# Binding a Carnobacterium cytoplasmic protein, side chain by side chain

An arginine on a loop of the target, a cytoplasmic protein from Carnobacterium, offers a binder a positive charge to pair with, a long side chain to lean on and a backbone to hydrogen-bond. Our 74-residue minibinder meets it with two helices. All structures and outcomes here reflect a model's computed view of the interface, not laboratory measurements.

Target sequence: MENYVVLLRGINVGKAHQLKMSDLKKILEMLGFQSVKTVLRSGNAVMKGAPQDVNLIATKIEEKLKTIVDFPIPVIVITGETFIQNLEKCSLFKAELQEQKEILIVYKKSAFVTSELVNFNFPNEQWEMIKNCLVIQIYGNQLSSPLLKQLTPYLKKEQATIRNWRTVTKLSGLLIELKT

Starting binder: MTDQEFIEQRAEILRMGEQMLAEGKPNEEIIDILYDEVAKRLGEDDEDIQELIFMDVDDLVDGDFSLEAWEKQN

Folding the sequences together gives this model.
């Protein structure tokens, strides 16, 4: 059995794009995943399943979601091992963080390409590629972040999703509980 | 909107949540009301920022967030 993290993009934003977390859980269980736990309402889950390609899992979930909602929901799946390894590296950046700044993490299905990110250089905000995630350091005022504003169209184009530190820490805690 | 206006609106949304929790409103009703408030104040063009604020709202309702601590950080 393998542990997985599931991240959905763009759900529960506005009235037209709603998805209940209980319905997400049911879909994951219908696909044969076990010990499914959801976190918050932004579409986060951990689960157990047979070893399988994560992008194939994501496609299966996306297709099943089409049977219950009338809008596409991009899905990103990460092995529990990869998620924890990425988070450990992110924790090193968190420990060095200035008080006014936050860590946000961007996930997408495909690898980040450095040449696509060269235009996201800002004097007081930083990013770092860690395998299949992008760690960004911004001022705590998310709306005024030039880096986050410049990234928003890129996130939409790449069907990427963004999470804050509290959410990824909760997901890590649930993954640890699955081992027990 | 200006940086100061955003900080004030984000804090006001979270204070509304604290008040509704104190009044004993069901958590799902509080979530629905606050998600609507976020959408009204930020508009459709800020979906990624709305999702980040939704995480704050969810954590507040679940008891994993302190508005006082958040305001000291910001």
């Amino acid at each position: 059995m393998e542990n997985y993290v599931v991240l959905l993009r763009g759900i529960n934003v506005g009235k037209a794009h709603q998805l209940k977390m209980s319905d997400l859980k049911k879909i994951l269980e219908m696909l044969g995943f076990q010990s499914v736990k959801t976190v918050l309402r932004s579409g986060n889950a951990v689960m157990k399943g047979a070893p399988q390609d994560v992008n194939l899992i994501a496609t299966k979930i996306e297709e099943k979601l089409k049977t219950i909602v009338d809008f596409p929901i991009p899905v990103i799946v990460i092995t529990g091992e990869t998620f924890i390894q990425n988070l450990e590296k992110c924790s090193l950046f968190k420990a060095e963080l200035q008080e006014q700044k936050e860590i946000l993490i961007v996930y997408k299905k495909s690898a980040f390409v450095t040449s696509e990110l060269v235009n996201f250089n800002f004097p007081n905000e930083q990013w770092e590629m860690i395998k299949n995630c992008l760690v960004i350091q911004i001022y705590g005022n998310q709306l005024s972040s030039p880096l986050l504003k410049q990234l928003t169209p890129y996130l939409k184009k790449e069907q990427a999703t963004i999470r804050n530190w509290r959410t990824v820490t909760k997901l890590s805690g649930l993954l640890i509980e699955l081992k027990t | 909107m200006t940086d100061q206006e955003f900080i004030e609106q984000r804090a006001e949304i979270l204070r509304m949540g604290e008040q509704m929790l104190a009044e004993g409103k069901p958590n799902e009703e509080i979530i629905d009301i606050l998600y609507d408030e976020v959408a009204k104040r930020l508009g459709e063009d800020d979906e990624d920022i709305q999702e980040l604020i939704f995480m704050d709202v969810d954590d507040l309702v679940d008891g994993d967030f302190s508005l006082e601590a958040w305001e000291k950080q910001n």

That arginine is the target's R41, contacted by binder residues E28 and I31 in helix 2 and D58 in helix 3. Helix 3 supplies most of the interface, while helix 1 meets the target's N141–S144 loop. Substitutions always refer to the binder.

## Helices 2 and 3 and the following loop

The first candidate, L52F+M55Q, is predicted to bind far more weakly than the start. In helix 3, L52 originally nestles among the target's L104, Q142, I162 and R163, and M55 lies against L40, R163 and N164. Afterwards the model cannot place the binder reliably. A bulkier ring, a more polar neighbour or both may spoil the fit.

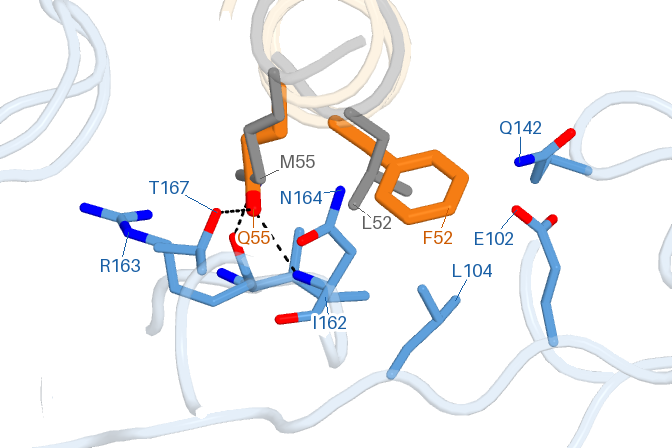
L52F+M55Q, with old side chains gray, new ones orange and target residues, including L104, I162 and R163, blue. The close-ups each come from a single predicted structure, whose polar contacts are dashed; the text follows the consensus of the predictions, so the two can differ.

I31K+D64G ranks lower than the start. Binder position 31 loses its hold on the target's R41, and glycine removes the salt bridge from loop residue D64 to the target's K170. The binder's D58 also loses its charge pairing with R41. Neither substitution can be blamed alone.

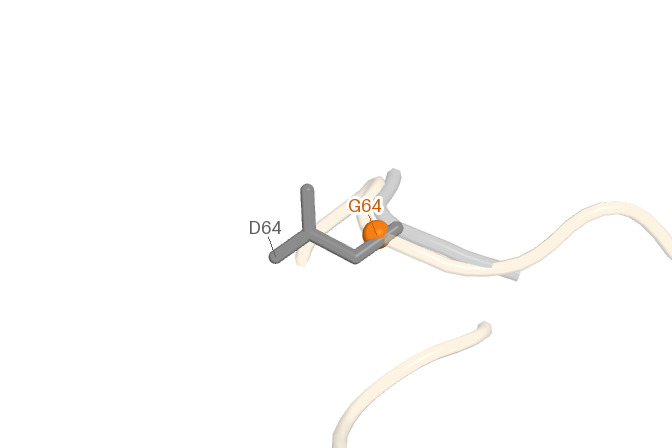
D64G, with the old binder overlaid on the new pose and no target residue near enough to draw.

For L52F+D59T, the predicted effect is strongly negative. Threonine lacks the charge that pairs D59 with the target's R166 and K170, and again no reliable complex emerges. Both candidates carrying L52F fare badly, which suggests, without isolating it, that the ring is too large.

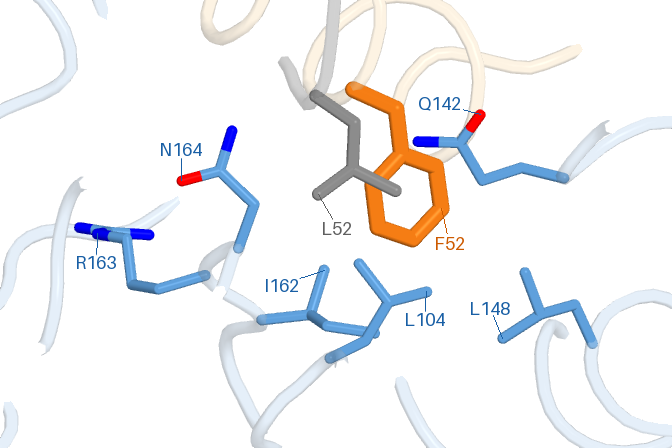
L52F among target residues L104, Q142, L148 and I162.

E28Y+I31Q is less likely to bind than the start, by the model. It replaces both the helix 2 acid that pairs with the target's R41 and the nonpolar side chain resting against it. The resulting pose is too uncertain to reveal new contacts.

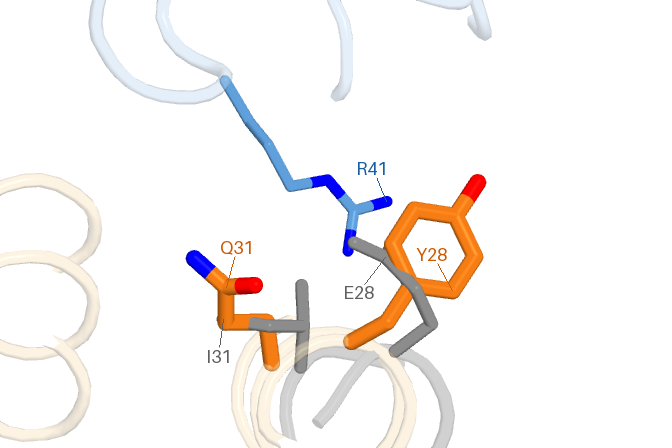
E28Y+I31Q beside the target's R41.

D48L ranks about level with the start. This helix 3 position trades a salt bridge with the target's R9 for broader packing, adding T152 and I162 to L155. The exchange appears roughly even, and the start remains the best design so far.

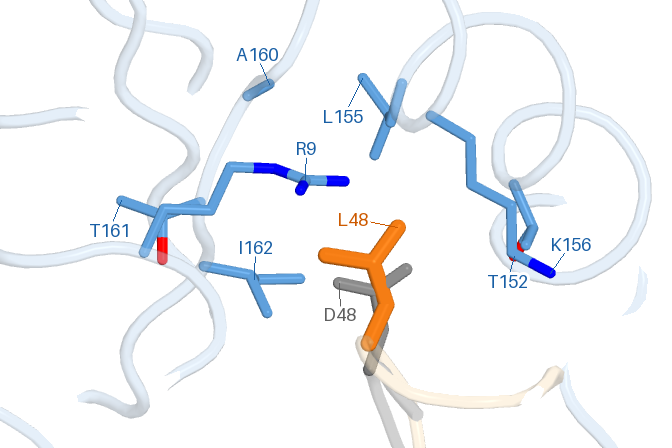
D48L with target residues R9, T152, L155 and I162.

## The target's flanking loops

K40D+W70F is predicted to bind far more tightly and becomes the best design so far. Neither original residue has a stable target contact. Now D40 in helix 2 forms a salt bridge with the target's K15, and F70 in helix 4 touches N141. Binder residues A39 and Q50 also engage the target's G14. An acid plausibly suits this lysine-bearing loop, though the substitutions' contributions cannot be separated.

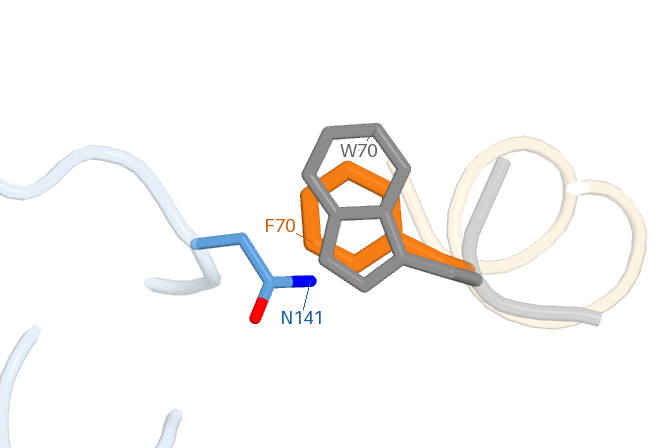
W70F beside the target's N141.

Built on that design, I31K+I53L ranks far lower and is dropped. K31 only grazes the target's R41, and position 53 in helix 3 gives up packing against L143 for a faint touch on Q142. Binder residues D32 and Y35 pick up R41, apparently without compensating. Leucine's different branching may fit poorly here.

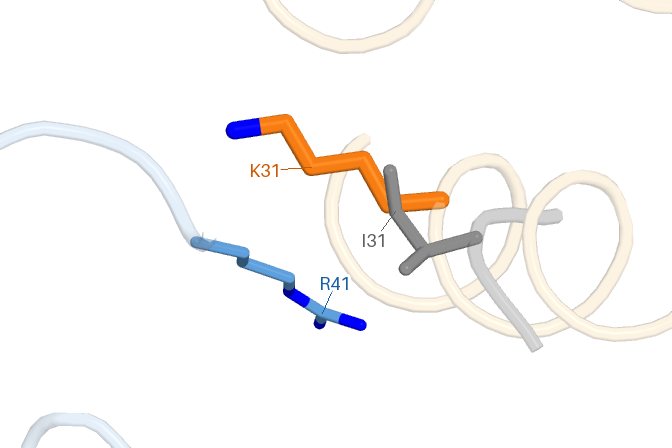
I31K beside the target's R41.

F6A+I31K+F54L is predicted to boost binding, and all three substitutions are carried forward. Alanine in helix 1 largely surrenders F6's contact with the target's L143 and S144, but the binder's I7 now reaches L143. L54 keeps the target's V13 and releases N12. K31 again merely brushes R41, while the binder's D32 pairs with that arginine. I31K is thus tolerable in this setting, shifting suspicion for the preceding result toward I53L.

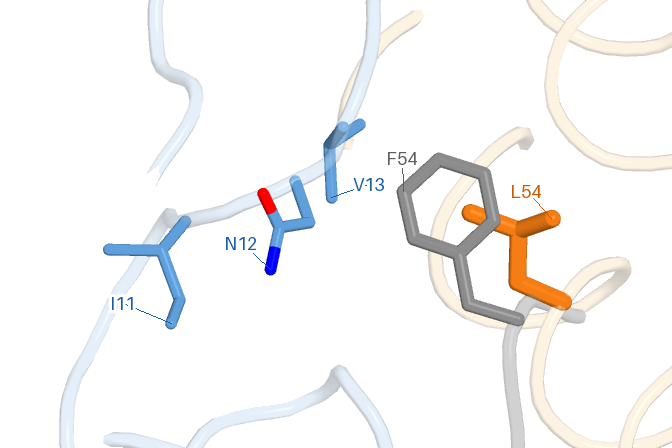
F54L with target residues I11, N12 and V13.

## Helix 1

R10Y ranks higher still, making it the best design so far. The arginine hydrogen-bonds to the target's N141 and rests on L143. Tyrosine lies against both and hydrogen-bonds to Q142. This lone substitution earns the credit, probably because a ring with a polar tip suits a loop mixing amides and leucine.

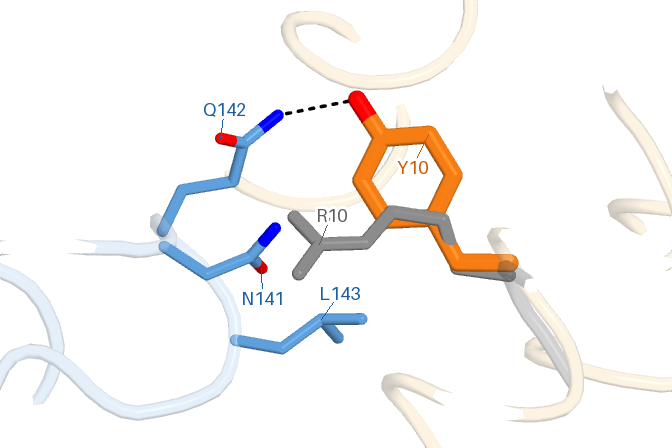
R10Y with target residues N141, Q142 and L143.

L21Q leaves predicted binding essentially unchanged and is not kept. Neither side chain at this helix 1 position makes lasting contact with the target, consistent with the neutral result.

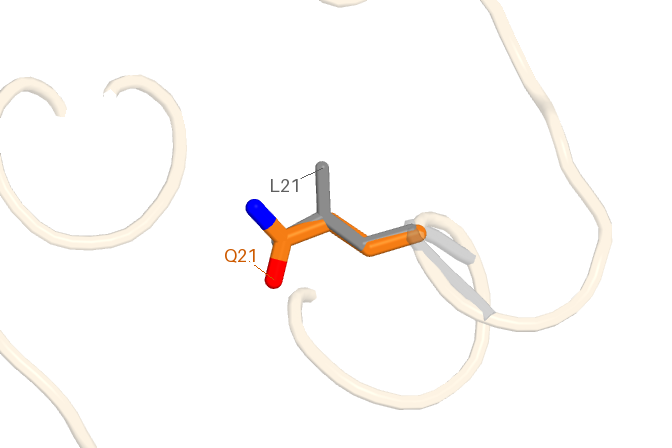
L21Q, with no target residue close enough to show.

Y10H+D64K ranks about the same as the best design so far and is set aside. Histidine packs against and hydrogen-bonds to the target's N141, perhaps replacing tyrosine's contribution. K64 forfeits the salt bridge to the target's K170, so that pairing seems dispensable here.

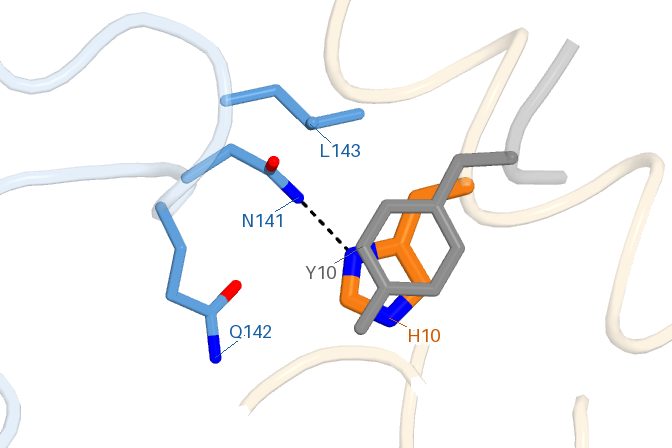
Y10H beside target residues N141, Q142 and L143.

## Helix 3 and the surrounding rim

The predicted effect of E28R+I49V+F65Y is neutral, and it is not adopted. R28 loses the glutamate's salt bridge to the target's R41. The smaller V49 retains target residues Q142, L143 and L148 but not T152, and Y65 leans on R166 as phenylalanine does. These conservative replacements preserve most packing, and the acid at 28 appears optional.

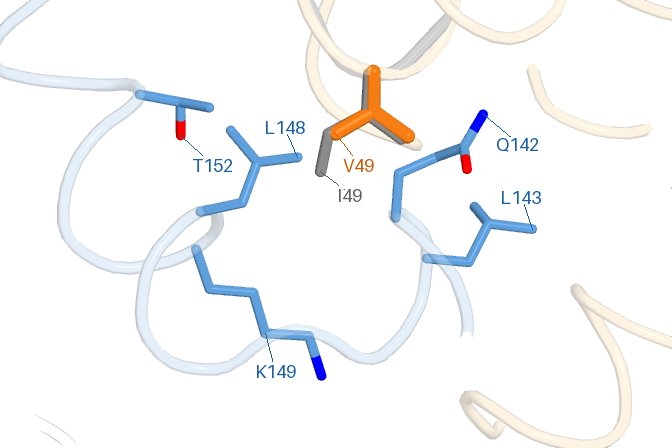
I49V among target residues Q142, L143, L148 and T152.

L54Q+D58Y is predicted to diminish binding. Polar Q54 loses leucine's contact with the target's V13. Y58 still lies against L40 and R41, but the hydrogen bond to R41's backbone disappears. The binder's D56 also sits near the like-charged target residue E102. Any of these could contribute.

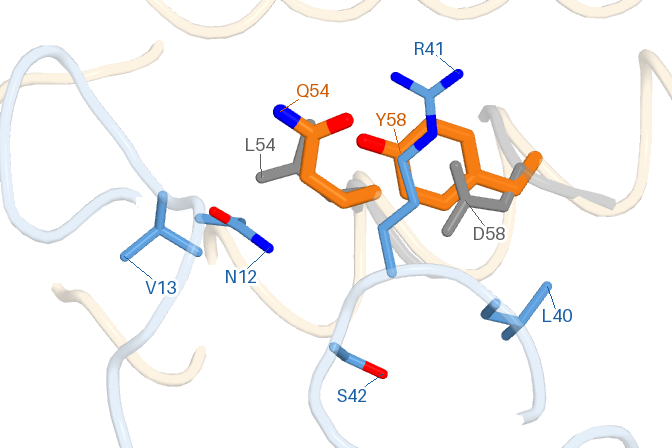
L54Q+D58Y with target residues N12, V13, L40 and R41.

A6I+K72P ranks below the best design so far. Isoleucine touches the target's L143 just as alanine does, while position 72 loses only a glancing contact with Q100. Proline may disturb helix 4, or the larger I6 may shift helix 1, where Y10 loses its hydrogen bond to the target's Q142.

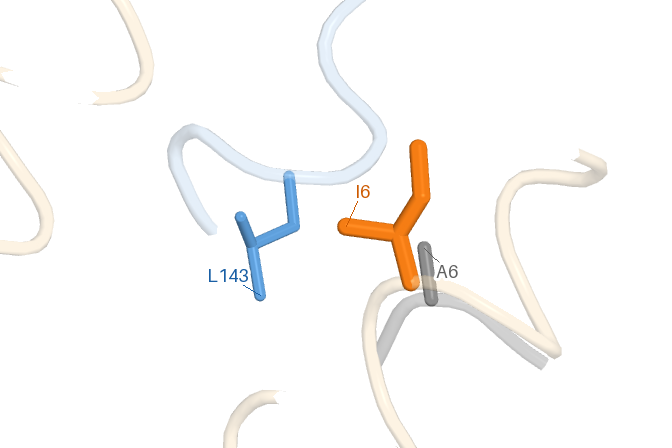
A6I beside the target's L143.

Q73H is about as likely to bind as the best design so far, by the model. Glutamine in helix 4 skims the target's Q100, E102 and G140, whereas histidine settles against Q100. This edge contact seems to add little overall, and Q73 stays.

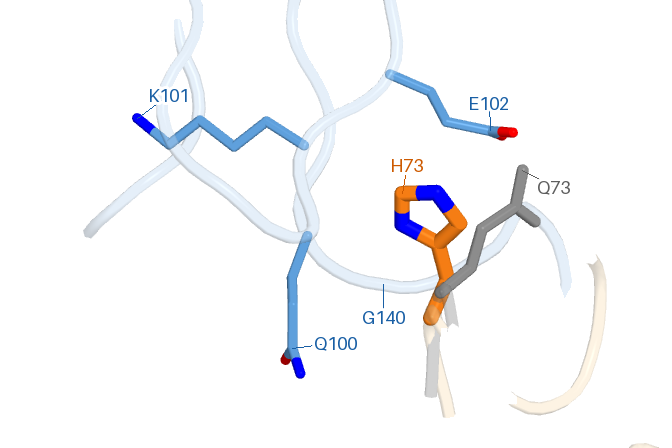
Q73H with target residues Q100, K101, E102 and G140.

Y10I+D46I+D48E makes no appreciable difference to the ranking and is not retained. I10 keeps the target's L143 but loses N141 and Q142, and loop position 46 lets go of T152. The longer E48 preserves the salt bridge with the target's R9 and reaches T152 itself. New hydrogen bonds from binder residues E51 and D56 may offset the losses.

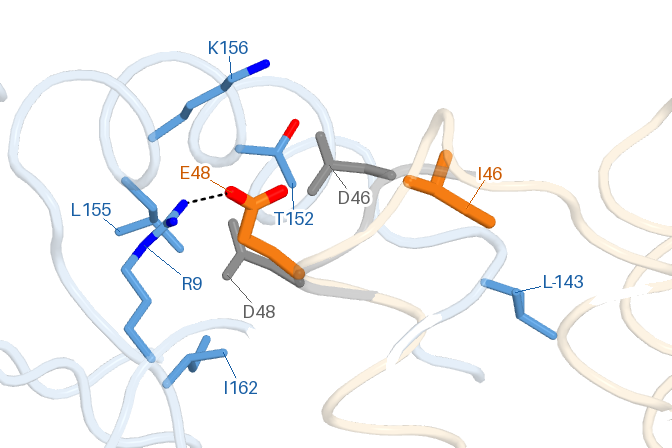
D46I+D48E with target residues R9, T152, L155 and I162.

## The whole interface

The best design overall carries F6A+R10Y+I31K+K40D+F54L+W70F. It ranks far higher than the start, with a confidently modelled interface.

Final binder: MTDQEAIEQYAEILRMGEQMLAEGKPNEEIKDILYDEVADRLGEDDEDIQELILMDVDDLVDGDFSLEAFEKQN

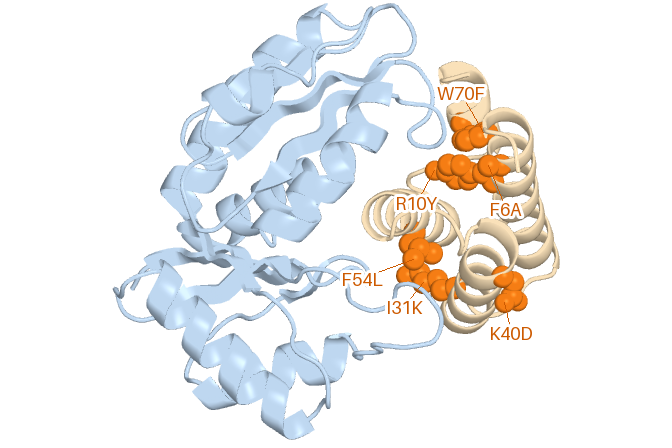
The final complex, with the target pale blue, the binder pale orange and side chains that differ from the start as orange spheres.

The predictions favor a nonpolar centre on helix 3: L52 against the target's L104 and I162, M55 against L40 and R163, I53 against L143, and leucine at 54 against V13. Binder position 49 accepts isoleucine or valine. On helix 1, tyrosine is preferred to arginine at 10, and alanine suffices at 6.

Around this centre, the favored design sets acids opposite the target's basic residues: D40 at K15, D32 and D58 at R41, and D56 and D59 at R166. The salt bridges from binder positions 28, 48 and 64 appear replaceable.

The predictions argue against an aromatic ring at 52, leucine at 53, glutamine at 54 or 55, removing the acid at 58 or 59, and proline in helix 4. Each warning comes from combined substitutions and so remains an inference.